Student: The target is a CSD domain-containing protein, with this sequence: MSTGTIKFFNVTKGFGFITPDDGSADLFVHVTGLDKSSYPEGQLPQENDHVNYEVVEGQKGPMAGNVSRA

The starting minibinder has this sequence: SSFVIVVPADKGDLTADDAQKVYQAALAIAINNSKNSKVTIIFLGFDEEDYDILREIADIVKDSLKKNGYDADVAVEFVN

Backbone model:
Amino acid sequence: MSTGTIKFFNVTKGFGFITPDDGSADLFVHVTGLDKSSYPEGQLPQENDHVNYEVVEGQKGPMAGNVSRA
Amino acid sequence: SSFVIVVPADKGDLTADDAQKVYQAALAIAINNSKNSKVTIIFLGFDEEDYDILREIADIVKDSLKKNGYDADVAVEFVN
């Protein structure tokens, strides 16, 4: 379980980026990677939200999964 | 000194999957050439509706370069 801060989230395209707390490279997050308890349908992350997430290996590189409010 | 990265559009419209690919490719190329004081990313053939998103991705590339110890200016150009 990793922690970080939402850098931005584009609602139209359904993706954003997380700035990891550990100072590693920013991480891609897709809307389908959002935890529904924290982000029920119609509720999306905002800039500067502090979140928990997992690093998931995708075909296009690492991304965030199970993103929840910290 | 400066370095130019050309990122061609696959189909014009930027999808979330494409955004992930663009970020990873641009970052990898920029890290391999980060000895330069300026990096220009040329986004070739993208729709104008996606320009603001592509600027945000370039800012993220710059931030990730800094986290890797490379403090370069990142500039963006859009070409059709």

Tutor: All the structures and outcomes here come from computation, and none is measured in an experiment.

Student: What happens when the binder's Glu56, which rests against target Phe8 from the second helix, changes to Met?

Tutor: Predicted binding is essentially unchanged, so the starting design remains the template, the best design so far. Met56 lies against the same ring. A nonpolar side chain suits phenylalanine, but the carbon stem of Glu may already supply that contact.

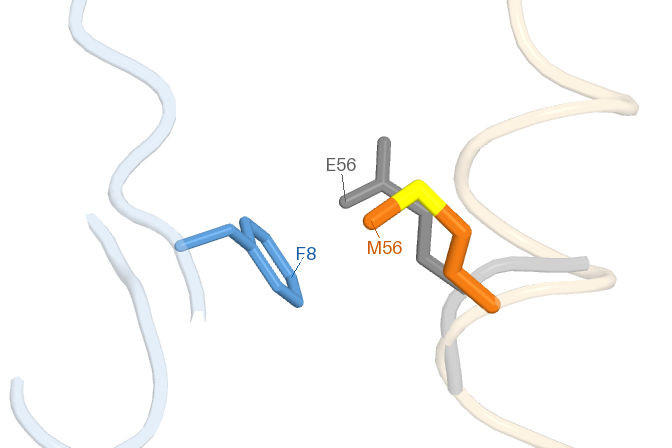
Binder Glu56 to Met beside target Phe8, with the old side chain in gray, the new one in orange and the target in blue. These views use one predicted model apiece and draw its polar contacts as dashes; the text follows the consensus of the predictions, so the two can differ.

Student: In the binder's first helix, Asp17 touches target Lys60. How does Asp17 to Glu fare?

Tutor: It ranks about the same and is not kept. Glu17 only grazes Lys60, and the longer acid forms no salt bridge with it.

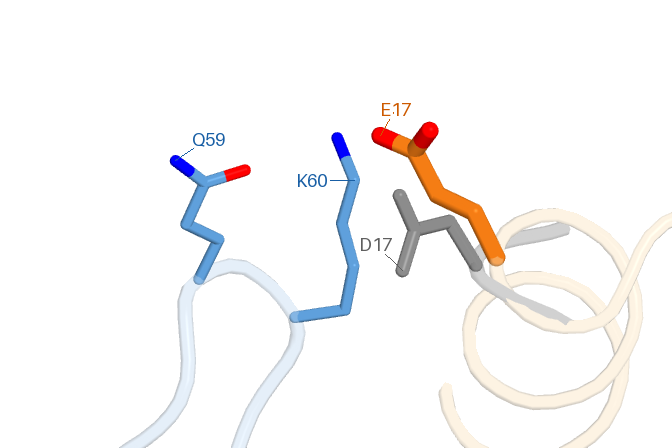
Binder Asp17 to Glu, with target Gln59 and Lys60.

Student: What about Gln20 to His together with Glu56 to Met? Gln20, in the first helix, contacts target Phe28 and Lys60 and hydrogen bonds to the Gly61 backbone.

Tutor: This variant ranks better, and both substitutions enter the template. His20 keeps the target's Phe28 and Lys60, adds Met63 and hydrogen bonds to the Pro62 backbone instead, while binder Gln24 gains contact with target Gly61. Since Met56 alone makes no difference, His20 is the likely cause. Its ring can cover nonpolar surface while still offering a hydrogen bond.

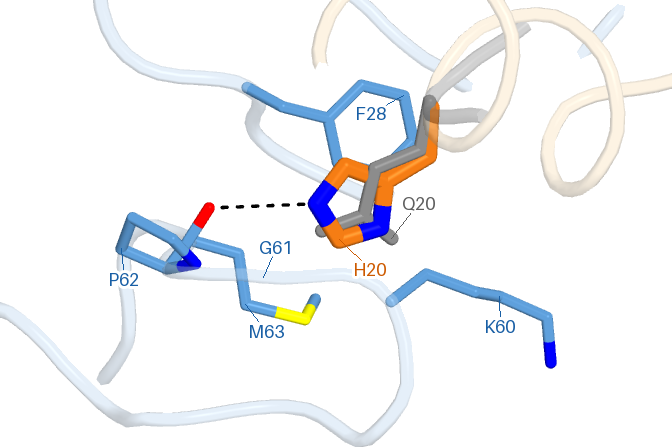
Binder Gln20 to His, with target Phe28, Lys60, Gly61, Pro62 and Met63.

Student: Suppose Gln24 goes to Leu and Ser64 to Lys. Gln24 touches target Gly61, while Ser64, in the second helix, meets target Ala25 and hydrogen bonds to the Asp26 backbone.

Tutor: Predicted binding is greatly reduced, so neither is kept. Leu24 touches target Lys60 instead. Lys64 stays against Ala25 but lacks the hydrogen bond, and binder Lys67 loses contact with target Gly23. A long side chain may fit poorly so near that target loop, but either substitution could be responsible.

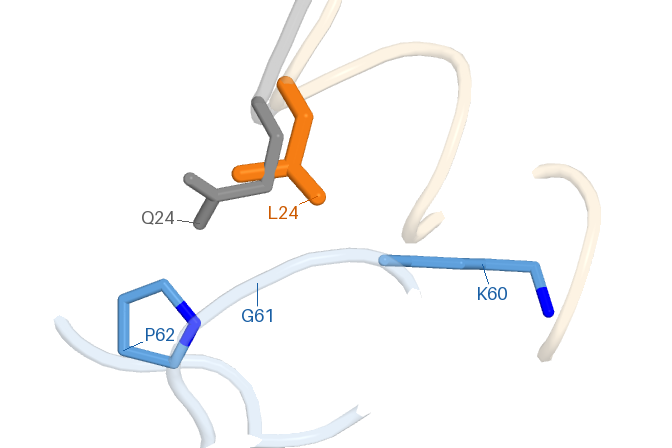
Binder Gln24 to Leu, with target Lys60, Gly61 and Pro62.

Student: Lys21, in the binder's first helix, lies alongside target Lys60. What does Lys21 to Glu do?

Tutor: Predicted binding is improved, and Glu21 joins the template. It keeps the contact and adds a salt bridge to Lys60, although binder Asp17 slips away from that lysine. Replacing neighboring positive charges with an attracting pair probably explains the gain.

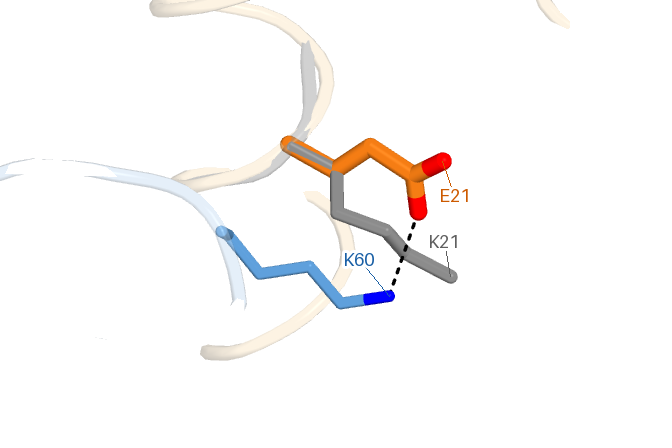
Binder Lys21 to Glu, with target Lys60.

Student: And Ile60 to Thr? This second-helix residue sits against target Lys7, Phe8, Phe17 and Asp26.

Tutor: The variant ranks better and becomes the template. Thr60 gives up Phe8 but holds the others, while binder Ile53 trades target Lys13 for Phe8 and Asn10. A smaller, partly polar residue may suit a spot bordered by charges and let the helix settle differently.

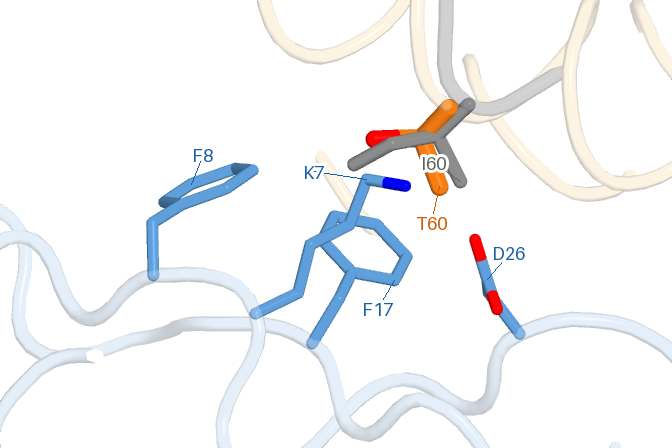
Binder Ile60 to Thr, with target Lys7, Phe8, Phe17 and Asp26.

Student: What if Gln24 goes to Met and Ile53 to Leu? In this template Gln24 touches target Pro62 and hydrogen bonds to its backbone, and Ile53 contacts target Phe8, Asn10 and Phe15.

Tutor: The ranking hardly moves, and the template stands. Met24 touches Pro62 without the hydrogen bond, Leu53 keeps its predecessor's partners and adds target Lys13, and binder Tyr23 loses some contact with target Asp26. Both positions seem to accept a similar-sized replacement, unless a gain and a loss cancel.

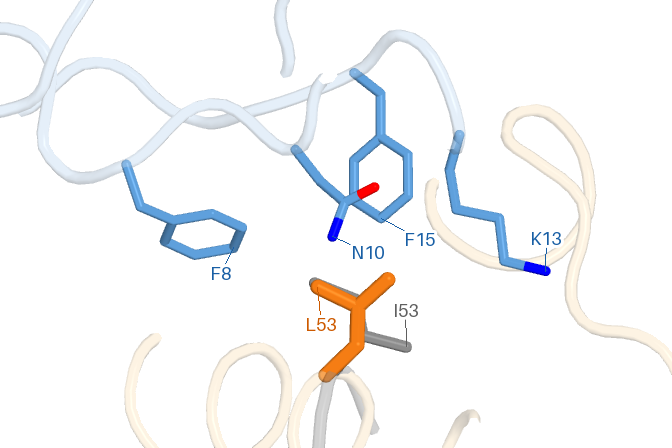
Binder Ile53 to Leu, with target Phe8, Asn10, Lys13 and Phe15.

Student: How about Phe3 to Val in the binder's first strand, with Ser34 to Pro in a loop? Neither original residue has a steady target contact.

Tutor: Predicted binding is about the same, and the pair is left behind. The new residues make no lasting contact either, which probably explains the lack of effect.

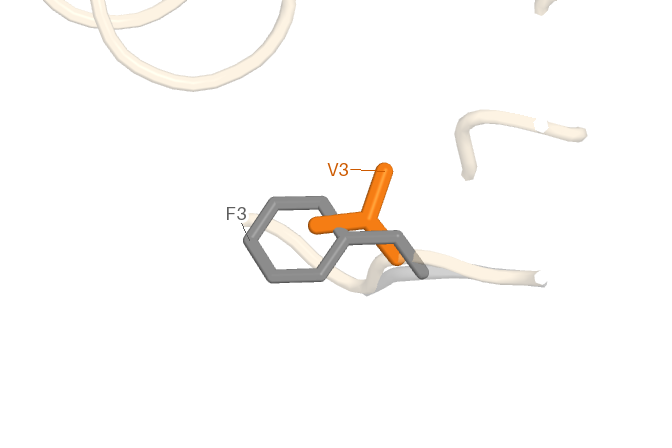
Binder Phe3 to Val, with no target residue near enough to draw.

Student: Tyr23, in the binder's first helix, contacts target Phe17 and Asp26 and hydrogen bonds to the Asp26 backbone. What comes of Tyr23 to Trp?

Tutor: It ranks far worse and is dropped. Trp23 keeps Phe17 but meets target Leu27 and Phe28 in place of Asp26, and binder Gln24 no longer rests against target Pro62. The bulkier ring lacks tyrosine's hydroxyl, so it probably costs both a polar anchor and a close fit.

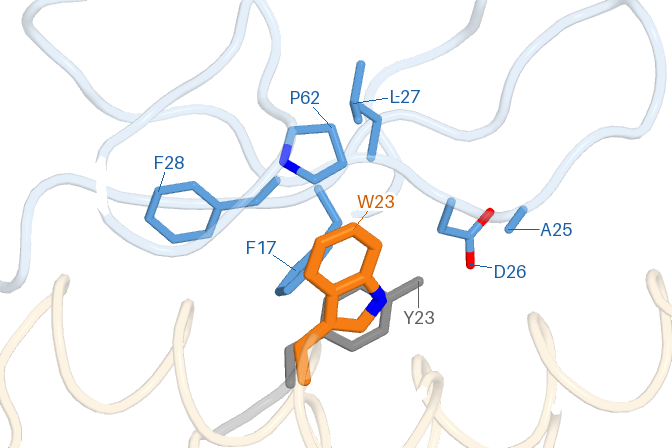
Binder Tyr23 to Trp, with target Phe17, Ala25, Asp26, Leu27, Phe28 and Pro62.

Student: Take Leu14 to Pro with Gln24 to Ala. Leu14, in a binder loop, uses its backbone to hydrogen bond to target Lys13, and Gln24 has its bond to target Pro62.

Tutor: Predicted binding falls sharply, and the template stays. Pro14 touches Lys13 without the hydrogen bond, while Ala24 leaves Pro62 and just brushes target Lys60. Proline constrains the backbone and alanine has little reach, so either or both could account for the loss.

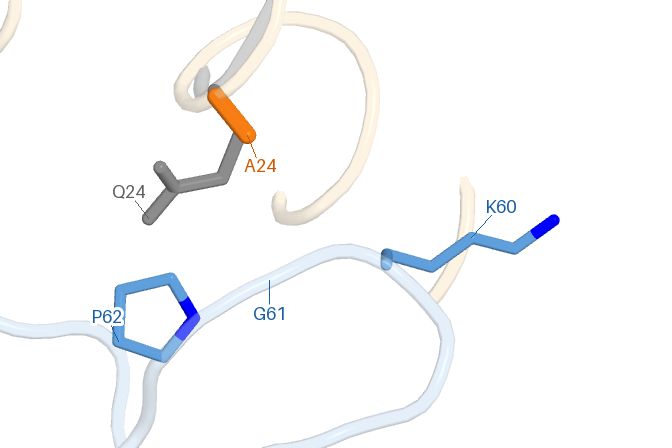
Binder Gln24 to Ala, with target Lys60, Gly61 and Pro62.

Student: Lys67, in the binder's second helix, forms a salt bridge with target Asp26 and a hydrogen bond to the Ser24 backbone. Does Lys67 to Arg matter?

Tutor: Predicted binding is unchanged, so Lys67 remains. Arg67 preserves both interactions and touches target Gly23, but also brings its charge near target Lys7. Elsewhere, binder Leu14 meets target Phe15, and binder Asp63 no longer sits close to the like-charged Asp26. Either positive side chain appears to serve.

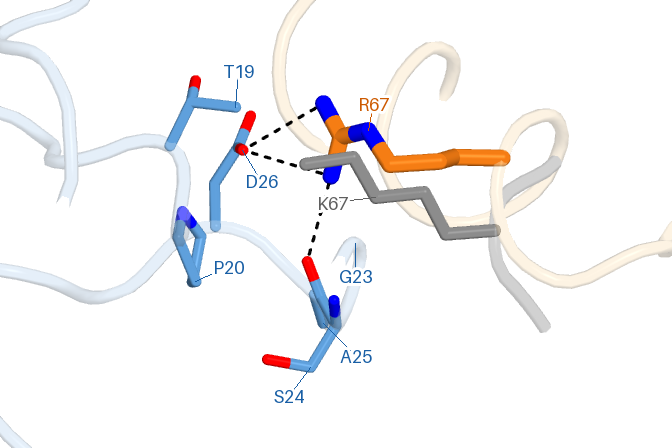
Binder Lys67 to Arg, with target Thr19, Pro20, Gly23, Ser24, Ala25 and Asp26.

Student: What about Thr60 to Met, where the threonine touches target Lys7, Phe17 and Asp26?

Tutor: That ranks much worse and is not carried forward. Met60 keeps those contacts and reaches target Phe8, but binder Ile53 shifts from Phe8 and Asn10 back to Lys13, and binder Ile57 loses target Phe15. This resembles the arrangement with Ile60, suggesting that a larger residue here displaces its neighbors from the aromatic surface.

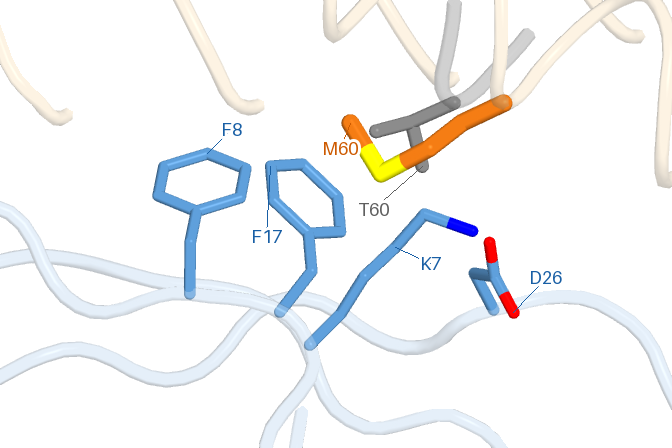
Binder Thr60 to Met, with target Lys7, Phe8, Phe17 and Asp26.

Student: How does Ser64 to Glu compare? The serine sits against target Ala25 and bonds to the Asp26 backbone.

Tutor: Predicted binding is reduced, so Ser64 stays. Glu64 retains both interactions but puts a negative charge beside Asp26. Binder Tyr23 loses its hold on Asp26, hydrogen bond included, and binder Gln24 loses some contact with target Pro62. Repulsion and crowding are plausible causes.

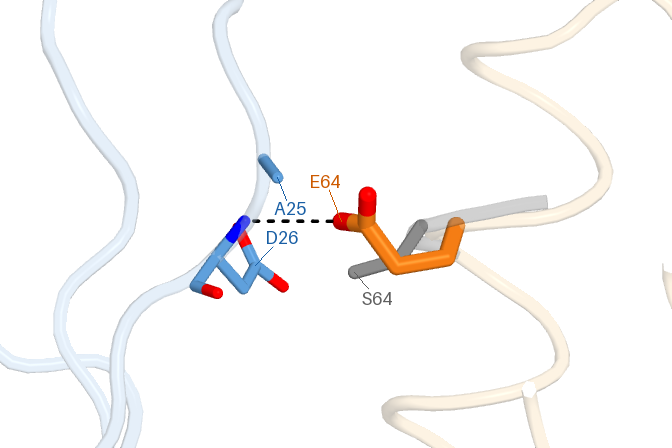
Binder Ser64 to Glu, with target Ala25 and Asp26.

Student: Asp50, in the binder's second helix, has a salt bridge to target Lys13. What happens with Asp50 to Glu?

Tutor: It ranks level with the template, which is retained. Glu50 makes the same bridge, while binder Asp13 loses its own bridge to that lysine. Either acid seems adequate at position 50.

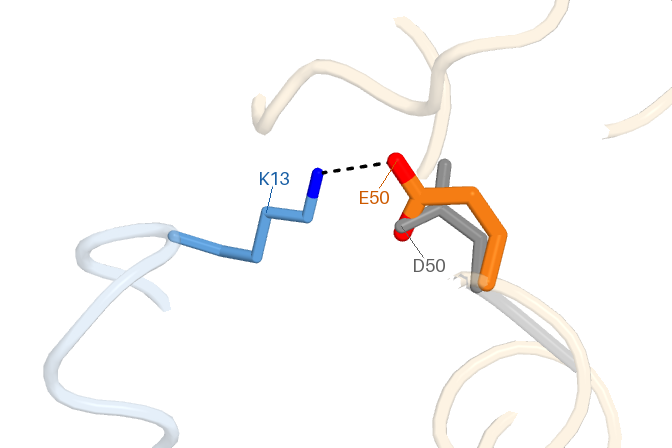
Binder Asp50 to Glu, with target Lys13.

Student: And Tyr23 to Thr, at the position that spans target Phe17 and Asp26?

Tutor: This variant ranks worse and is set aside. Thr23 touches Phe17 but not Asp26, and binder Thr60 loses target Lys7. Binder Leu14 and Ala16 gain contacts with target Lys13 and Phe28, respectively, without making up the difference. Threonine's hydroxyl is probably too near the helix to reach Asp26; as with Trp, that hydrogen bond is gone.

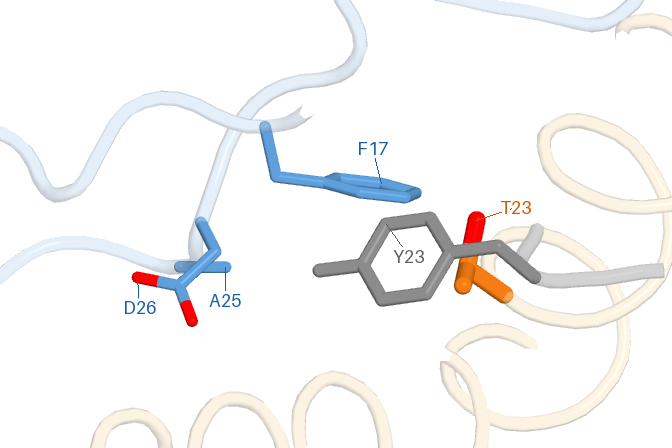
Binder Tyr23 to Thr, with target Phe17, Ala25 and Asp26.

Student: Ile57, in the binder's second helix, rests on target Phe15. What is the effect of Ile57 to Tyr?

Tutor: Predicted binding is strongly reduced, and Ile57 is kept. Tyr57 touches target Phe15 and Phe17. Binder Leu14 gains Phe15 and His20 gains a hydrogen bond to the target's Gly61 backbone, but Ile53 loses Phe15 and Leu14 loses its bond to target Lys13. The large ring seems to rearrange an already filled space.

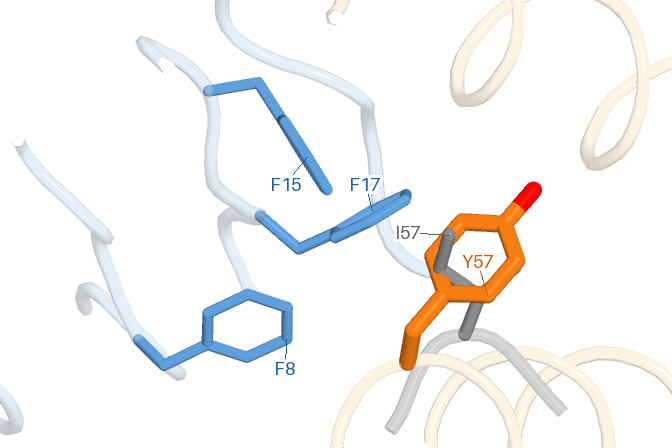
Binder Ile57 to Tyr, with target Phe8, Phe15 and Phe17.

Student: What of Glu21 to Asp combined with Ser64 to Ala? Glu21 has the salt bridge to target Lys60, and Ser64 the bond to the target's Asp26 backbone.

Tutor: The pair ranks far worse, and neither is adopted. Asp21 touches Lys60 without a salt bridge, perhaps being too short. Ala64 has no hydroxyl to bond with and scarcely reaches target Ala25. Binder Ile53 also swaps target Phe8 for Lys13. With both polar links gone together, their shares of the loss cannot be separated.

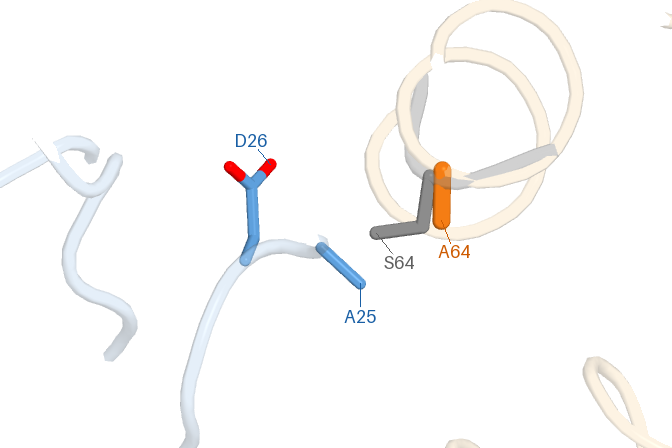
Binder Ser64 to Ala, with target Ala25 and Asp26.

Student: Suppose Asp17 goes to Asn and Lys67 to Asp. Asp17 now only skims target Lys60, while Lys67 engages target Ser24 and Asp26.

Tutor: Predicted binding is reduced, leaving the template as it is. Asn17 remains marginal to the interface. Asp67 loses the hydrogen bond and salt bridge and sets a like charge near Asp26. That reversal is the likelier cause, though no variant isolates it.

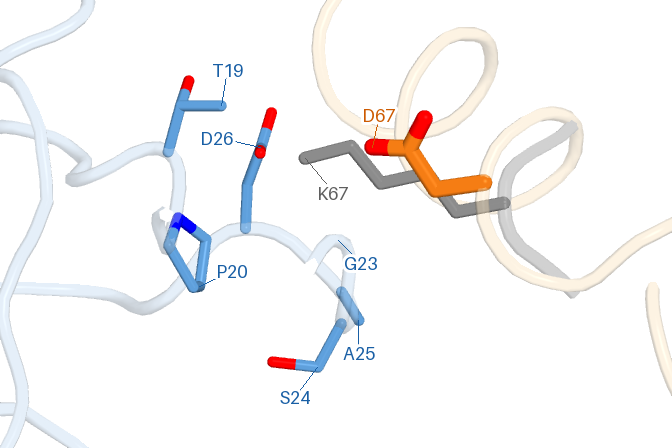
Binder Lys67 to Asp, with target Thr19, Pro20, Gly23, Ser24, Ala25 and Asp26.

Student: How does Leu14 to Tyr fare, at the loop position whose backbone bonds to target Lys13?

Tutor: It ranks worse and is not kept. Tyr14 preserves that bond but adds no contact, and binder Asp13 loses its salt bridge to Lys13. The same bridge disappears with Glu50 at no clear cost, so the contacts do not fully explain this result.

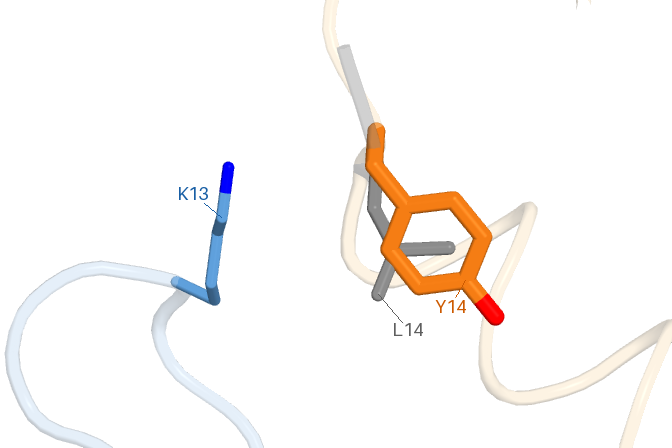
Binder Leu14 to Tyr, with target Lys13.

Student: Which design is best overall?

Tutor: It is the template carrying Gln20 to His, Lys21 to Glu, Glu56 to Met and Ile60 to Thr. It ranks far better than the start, and its interface is predicted with confidence. Its sequence is: SSFVIVVPADKGDLTADDAHEVYQAALAIAINNSKNSKVTIIFLGFDEEDYDILRMIADTVKDSLKKNGYDADVAVEFVN

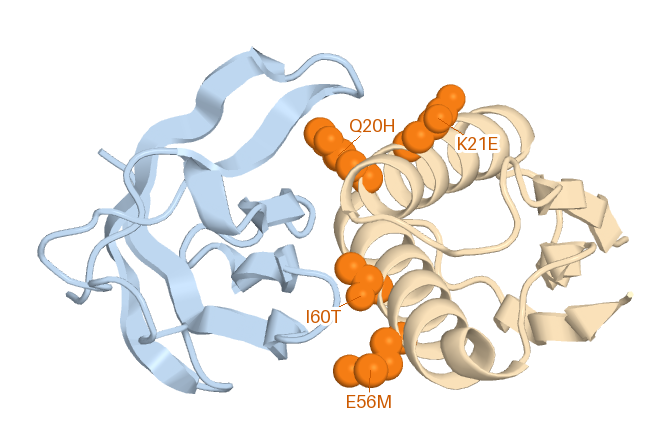
The whole final complex, with the target in pale blue, the binder in pale orange and the side chains that differ from the start as orange spheres.

Student: So what does this target want from a binder?

Tutor: The predictions favor covering its phenylalanines without crowding them. Binder Ala16, Ala19, Ile53 and Ile57 meet target Phe15, while Ile53 and Met56 meet Phe8, although Glu serves about as well at 56. Position 60 prefers small, polar Thr over Ile or Met. His20 suits target Phe28 and the Pro62 backbone, and Tyr23 has the shape and hydroxyl to link target Phe17 and Asp26.

Around that core, the predictions favor complementary charges: Glu21 facing target Lys60, an acid at 50 facing Lys13, and Lys or Arg at 67 facing Asp26. They also support keeping Ser64, Leu14 and Gln24, though the evidence for Gln24 comes only from paired substitutions, and Met may do there. They argue against extra bulk at binder positions 14, 23, 57 and 60, a short side chain at 23, and added negative charge beside target Asp26.